# Antibody Fv variants against Hfq

The target was the RNA-binding protein Hfq from Blochmanniella pennsylvanica.

Target sequence: MHKVQSLQDPFLNVLRRERVPVFIYLINGIKLQGEIESFDKFVILLRNTVNQMIYKHAISTIVPSRVVSYYVGRAGNHTTF

Starting heavy (HC) and light (LC) chains, each numbered sequentially: VH: QVQLVQSGAEVKKPGASVKVSCKASGYISTNSTSHWVRQAPGQGLEWVGWIDFVNGETFYAQKFRGRVTMTRDTSISTAYMELSRLRSDDTAVYYCARYDLGVIRLDSIYWGRGTLVTVSS VL: QAVLTQPPSVSGAPGQRVTISCTGSSSNIGGNLYVHWYQQLPGTAPKLLIYGNNKRASGVPDRFSGSKSGTSASLAITGLQAEDEADYYCQSLDISTDELVFGGGTQLTVL

Predicted structure:
């Protein structure tokens, strides 16, 4: 029933919409830098000099360059990260 | 069936440089990263650095900055590591490890068999 | 010099359970950073055993398991077999340096 959860990730959507620069640490130990251009259920397209497609489940952590605010869930919850 | 083929053993004098190659046989996507890891005789694993095949970006452990250079040639799926101003404590087996991120599996890491570099006068 | 601390050696009899500890800090294991485990048989390259804290690599028997709690991780081997005799390394990423860091290694002896 919750098949749109990964497409509706409020954290990623804020980062994309506001063009927040991010660091992405991958499971293989490298650190990428760029802005989230788009994403879907399975992947993130990271905008950098060559534009990289990254499987979401290969991501260890995403560190935004600045504090962001976003909604969580359909109740309009507001979270500052 | 991906295999990493590393260049042969090297014997060097202190102050020289060595360049080790690591070629993938079989398919690995360009969305991949090569790590270099060394192991001195009787010692543990020591990470040297990585190179991203997508853009050629590198990152080196602080211990090796200024002496190591990593490059890649995407047309032949080969990574290189060059270590300069060699000294006796650089004697080690140098492994390459290639991590393929162009596939869904998260365990797609391949190791070369290692290249022994001996530094002696 | 190892950033992650492992016991230098552990031993066990065939059929028994052993654990290998790996202790780090808040900038690596204690953060949201994965722990991986490698097995190294004598004279060979390391082989991925456990990735992402607790997931077995392809072909690894289910008697191998990994866990993580706080700033520490543990590799457990049940039903110990002679071919398990090897060196074992934990590995993480340290975000204070952006470097991959290994434990010092643990020599497992099967009695």

Binding was never measured; every structure and outcome here is a computed prediction.

## 1. LC positions 32 and 33

The first variant changed N to F at LC position 32 and L to P at LC position 33. The starting design had no reliable pose from which to read their contacts. With both mutations, the modelled complex seemed far more tightly bound, and this became the working design. LC F32 lay against target I27, G29 and S60, while LC P33 only grazed S60. The ring may have supplied hydrophobic packing and the proline a stiffer loop, but their contributions were not separated.

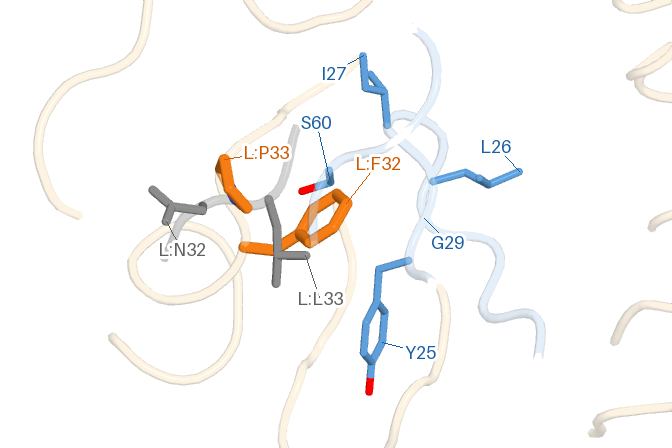
LC N to F at 32 and L to P at 33 (old binder overlaid on the new pose), with old side chains gray, new ones orange and target Y25, L26, I27, G29 and S60 blue. These views use one predicted model apiece and draw its polar contacts as dashes; only those that persist from model to model count as bonds in the text.

## 2. HC position 102

G to F at HC position 102 replaced a CDR-H3 glycine that brushed target Y55. The change was predicted to hurt badly and was dropped. The phenylalanine reached target M53, but the loop probably depended on glycine's small size or backbone freedom.

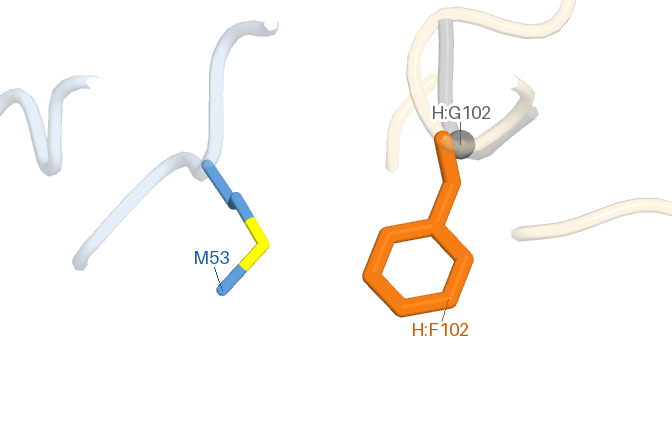
HC G to F at 102, beside target M53.

## 3. HC position 102 and LC position 34

G to M at HC position 102, near target Y55, came with Y to N at LC position 34, whose ring rested on target I27 and S60. Predicted affinity fell steeply, and neither was kept. HC M102 met target M53, while LC N34 stayed against I27 and hydrogen-bonded to S60. Losing the glycine was a plausible cause, as in variant 2.

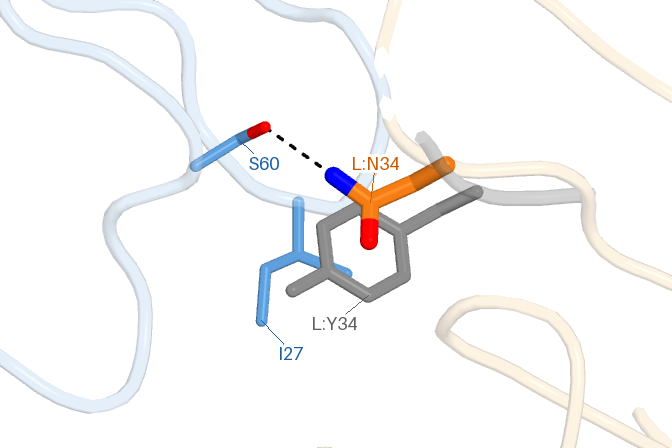
LC Y to N at 34, with target I27 and S60.

## 4. LC positions 34 and 36

This variant changed Y to S at LC position 34 and H to F at LC position 36. The tyrosine had covered target I27 and S60; the histidine had touched target I27 and N28 and hydrogen-bonded to the I27 backbone. Placed in the working design, the pair shifted predicted binding very unfavorably and was discarded. No dependable pose emerged. Phenylalanine's side chain cannot form that hydrogen bond, which may have contributed.

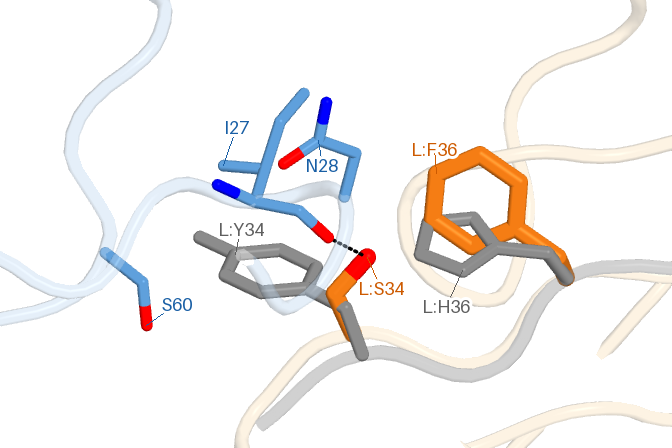
LC Y to S at 34 and H to F at 36, with target I27, N28 and S60.

## 5. HC position 99 and LC position 34

Y to W at HC position 99 accompanied Y to I at LC position 34. The HC tyrosine had contacted target N28 and I30, and the LC tyrosine target I27 and S60. The variant was expected to bind about as well as the working design, which stayed unchanged. HC W99 kept only N28, and LC I34 only S60. HC T33 and H35 gained hydrogen bonds to target N28, perhaps offsetting those lost to target Q52 and Q33.

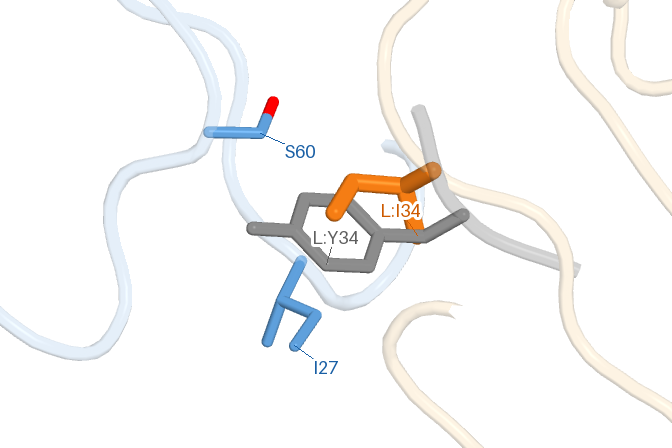
LC Y to I at 34, with target I27 and S60.

## 6. LC positions 52 and 93

The mutations were G to N at LC position 52, which had skimmed target I27, and L to T at LC position 93, which had rested on target Y25 and G29. With both, the modelled complex seemed far more loosely bound, so neither was retained. LC N52 pressed against I27, LC T93 lost Y25, and HC hydrogen bonds to target Q33 and H57 disappeared. A side chain in place of glycine may have nudged the Fv out of position.

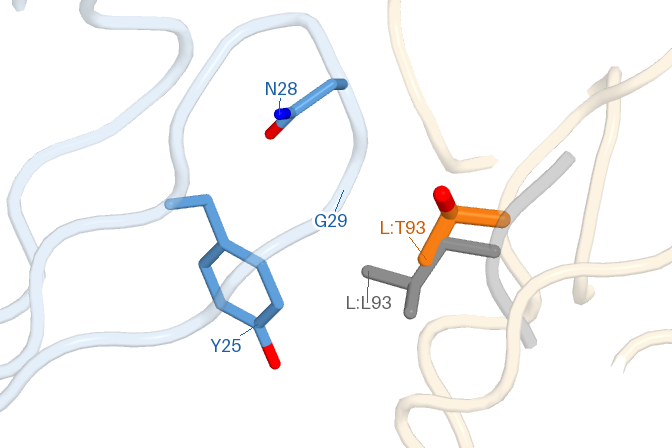
LC L to T at 93, with target Y25, N28 and G29.

## 7. LC positions 32 and 34

F to Y at LC position 32 was paired with Y to I at LC position 34. Both original rings had touched target I27 and S60, and the phenylalanine also G29. The changes were predicted to hurt greatly and were dropped. LC Y32 lay against target Y25 and S60 and hydrogen-bonded to the L26 backbone, while LC I34 made only glancing contact. Since variant 5 tolerated that isoleucine, the likelier cause was the hydroxyl drawing the ring off I27 and G29.

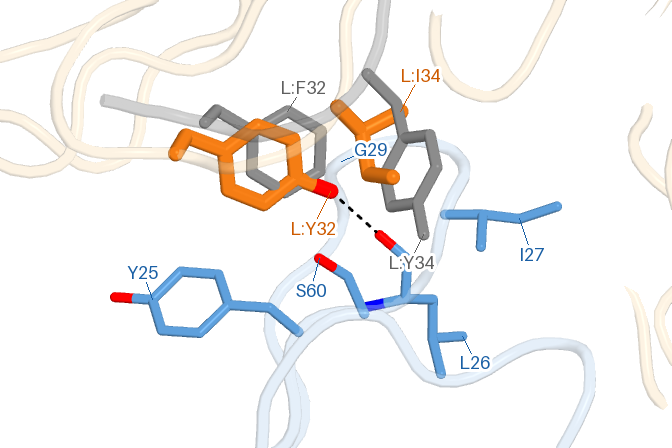
LC F to Y at 32 and Y to I at 34, with target Y25, L26, I27, G29 and S60.

## 8. HC positions 101 and 102

L to G at HC position 101 and G to L at HC position 102 swapped a leucine lying on target L26 with the glycine near target Y55. Computed affinity dropped sharply, and the swap was rejected. The binder could not be placed reliably, perhaps because it gave up both a hydrophobic contact and the glycine's position.

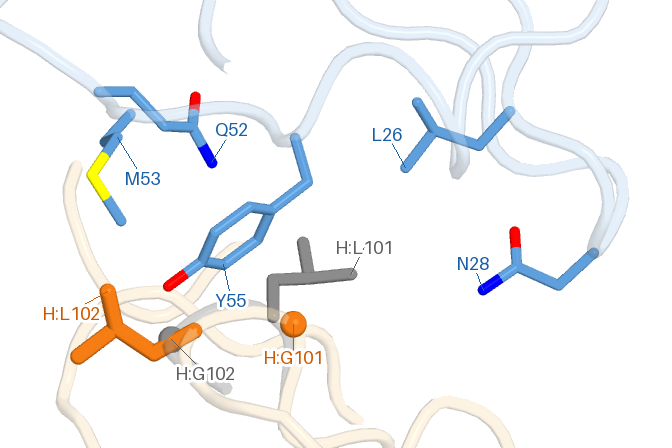
HC L to G at 101 and G to L at 102, overlaid on the earlier pose with target L26, N28, Q52, M53 and Y55.

## 9. HC positions 31 and 106

N to L at HC position 31 came with L to I at HC position 106. The asparagine had hydrogen-bonded to target Q52 and the M53 backbone; the leucine had sat against target H57 and A58. Together they shifted predicted binding strongly for the worse and were left out. The pose became uncertain. Leucine cannot reproduce those hydrogen bonds, though isoleucine's different branching could also have mattered.

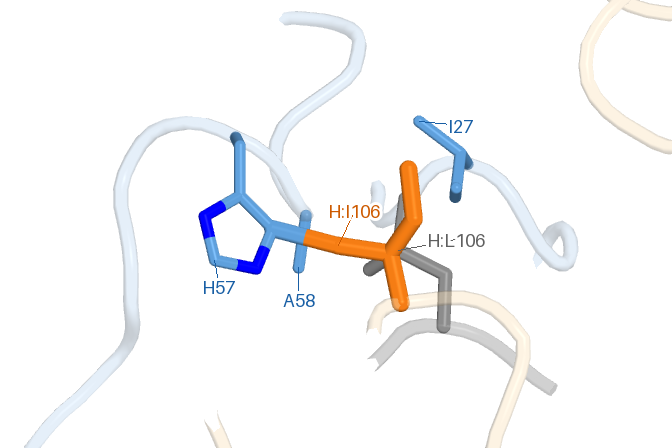
HC L to I at 106, with target I27, H57 and A58.

## 10. HC position 57 and LC position 93

E to S at HC position 57 joined L to T at LC position 93. The glutamate had hydrogen-bonded to target Q33, and the leucine had touched target Y25 and G29. This variant was expected to bind about as tightly as the working design and was not adopted. HC S57 made no lasting contact, and LC T93 kept only G29. The lost contacts therefore looked dispensable, pointing to LC N52 as the likelier problem in variant 6.

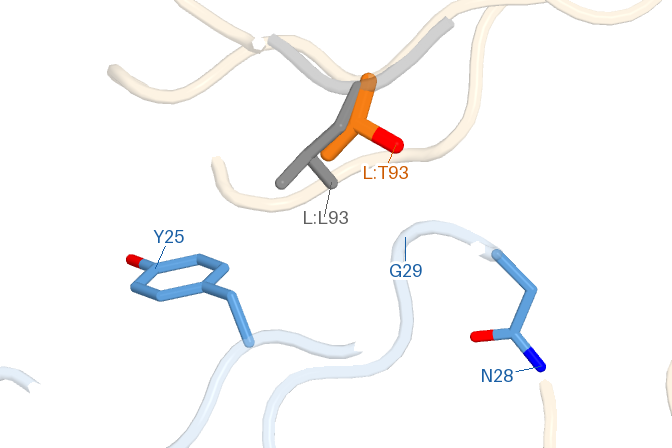
LC L to T at 93, beside target Y25, N28 and G29.

## 11. LC position 32

F to Q at LC position 32 replaced the ring on target I27, G29 and S60. With glutamine, the modelled complex seemed much more loosely bound, so phenylalanine stayed. No trustworthy pose remained, suggesting that a flexible polar side chain could not substitute for the ring's packing.

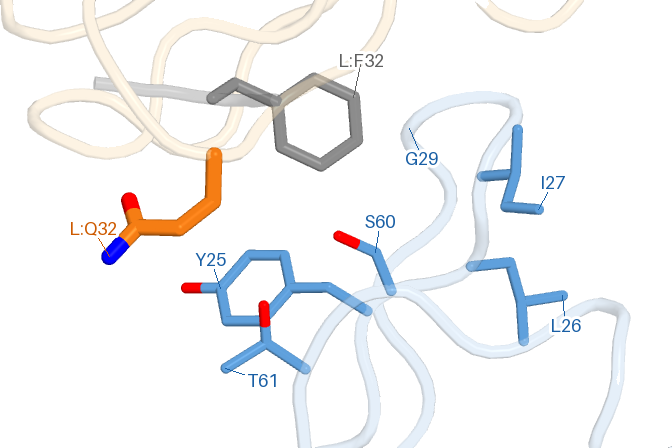
LC F to Q at 32, overlaid on the earlier pose with target Y25, L26, I27, G29, S60 and T61.

## 12. HC position 104

I to P at HC position 104 altered a residue that touched target Y55 and H57 and hydrogen-bonded to H57 through its backbone. The change was predicted to help and entered the working design. Proline kept the Y55 contact and the hydrogen bond but no longer packed against H57. The contacts did not explain the gain; proline may have steadied CDR-H3 in its bound shape.

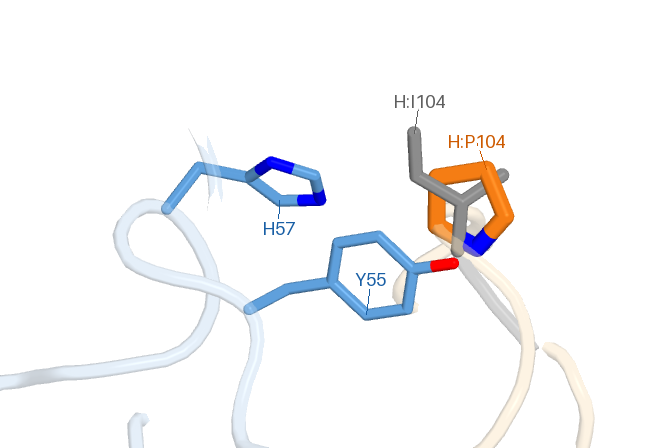
HC I to P at 104, with target Y55 and H57.

## 13. LC position 32

F to H at LC position 32 exchanged the ring covering target I27, G29 and S60 for another aromatic. Predicted affinity declined, and phenylalanine was retained. Histidine settled against target Y25 instead. Its smaller, more polar ring probably suited the I27 surface less well.

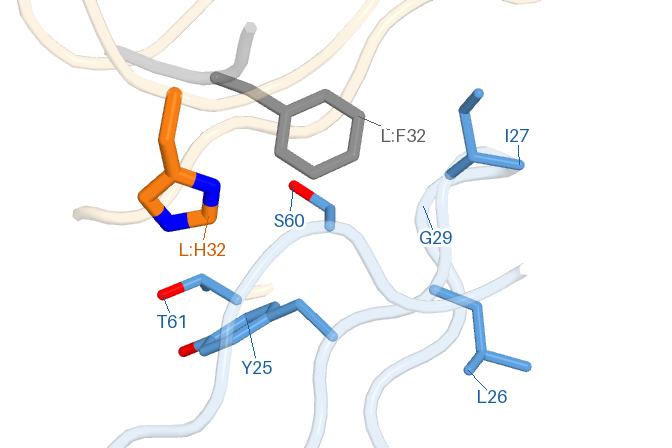
LC F to H at 32, with target Y25, L26, I27, G29, S60 and T61.

## 14. HC positions 99 and 103

Y to G at HC position 99 was combined with V to A at HC position 103. The tyrosine had leaned on target N28, and the valine had grazed target Y55. In the working design, they shifted predicted binding very unfavorably and were dropped. The binder's placement became unreliable, possibly because removing the tyrosine left a cavity at the base of CDR-H3.

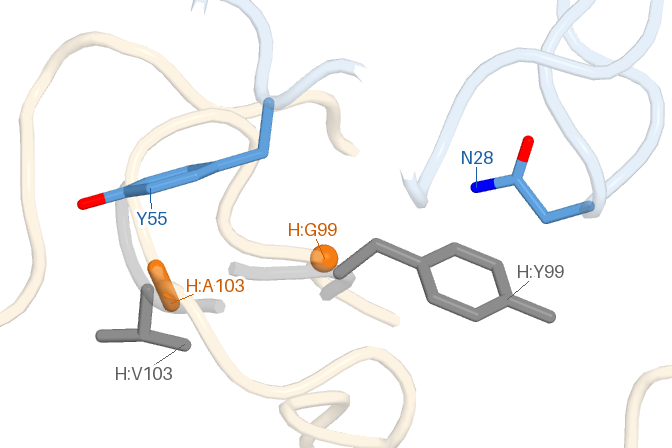
HC Y to G at 99 and V to A at 103, with target N28 and Y55.

## 15. LC position 32

F to L at LC position 32 put an aliphatic side chain where the ring had met target I27, G29 and S60. The variant was expected to bind far less tightly than the working design and was discarded. It had no convincing pose. Hydrophobicity alone apparently fell short, and histidine's milder penalty suggested that a flat ring mattered.

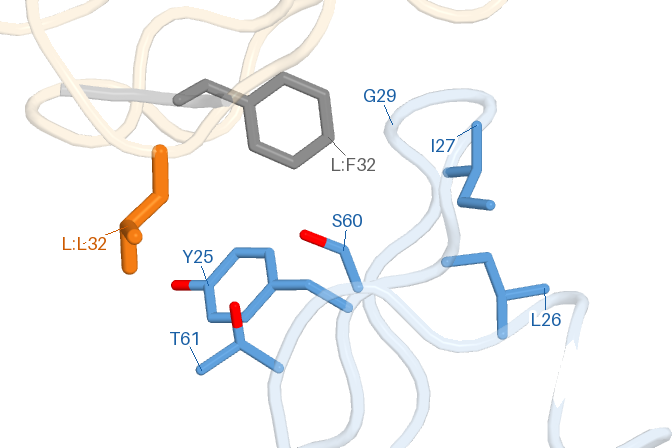
LC F to L at 32, overlaid on the earlier pose with target Y25, L26, I27, G29, S60 and T61.

## 16. HC positions 33 and 103

T to V at HC position 33 came with V to T at HC position 103. The threonine had contacted target I30, and the valine had brushed target Y55. With both mutations, the modelled complex seemed more tightly bound, and both were kept. Their contacts were unchanged, leaving the gain unexplained. Valine may have better matched nonpolar I30, and threonine a more exposed site, but neither was tested alone.

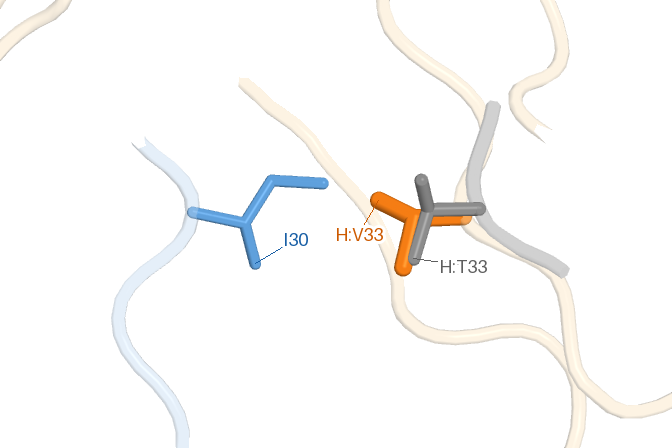
HC T to V at 33, beside target I30.

## What the predictions favored

Variant 16 was the best overall, predicted to bind far better than the start. It carried LC F32 and P33 with HC V33, T103 and P104.

Final sequences: VH: QVQLVQSGAEVKKPGASVKVSCKASGYISTNSVSHWVRQAPGQGLEWVGWIDFVNGETFYAQKFRGRVTMTRDTSISTAYMELSRLRSDDTAVYYCARYDLGTPRLDSIYWGRGTLVTVSS VL: QAVLTQPPSVSGAPGQRVTISCTGSSSNIGGFPYVHWYQQLPGTAPKLLIYGNNKRASGVPDRFSGSKSGTSASLAITGLQAEDEADYYCQSLDISTDELVFGGGTQLTVL

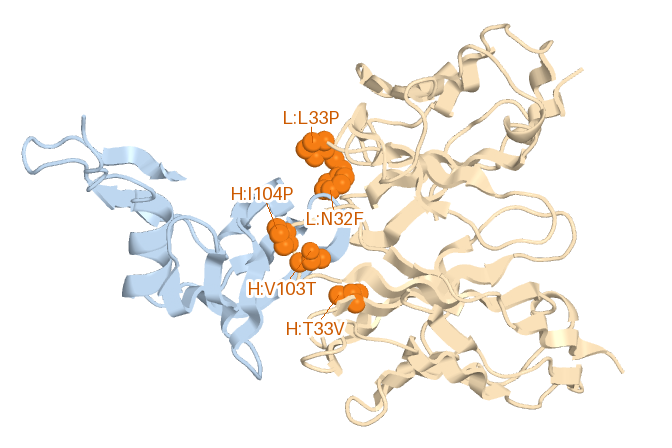
The final complex, with the target pale blue, the binder pale orange and side chains differing from the start as orange spheres.

The predictions favored largely nonpolar packing around target Y25 to I30. Phenylalanine at LC 32 was the clearest preference, beating glutamine, histidine and leucine directly. HC V33, H35 and W50 surrounded target I30, HC L101 covered target L26, and an aromatic at HC 99 met target N28. Near target Y55 to A58, proline was preferred at HC 104, alongside HC L106.

The hydrogen-bonding side chains of HC N31 and LC H36 looked worth keeping, though each was changed only in a pair. LC D98's salt bridge to target K31 went untested. HC 57, LC 34 and LC 93 tolerated change in some combinations.

The predictions argued against bulky replacements for HC G102 and, less directly, against enlarging LC G52, adding a hydroxyl to LC F32 or stripping the side chains from HC 99 and 101.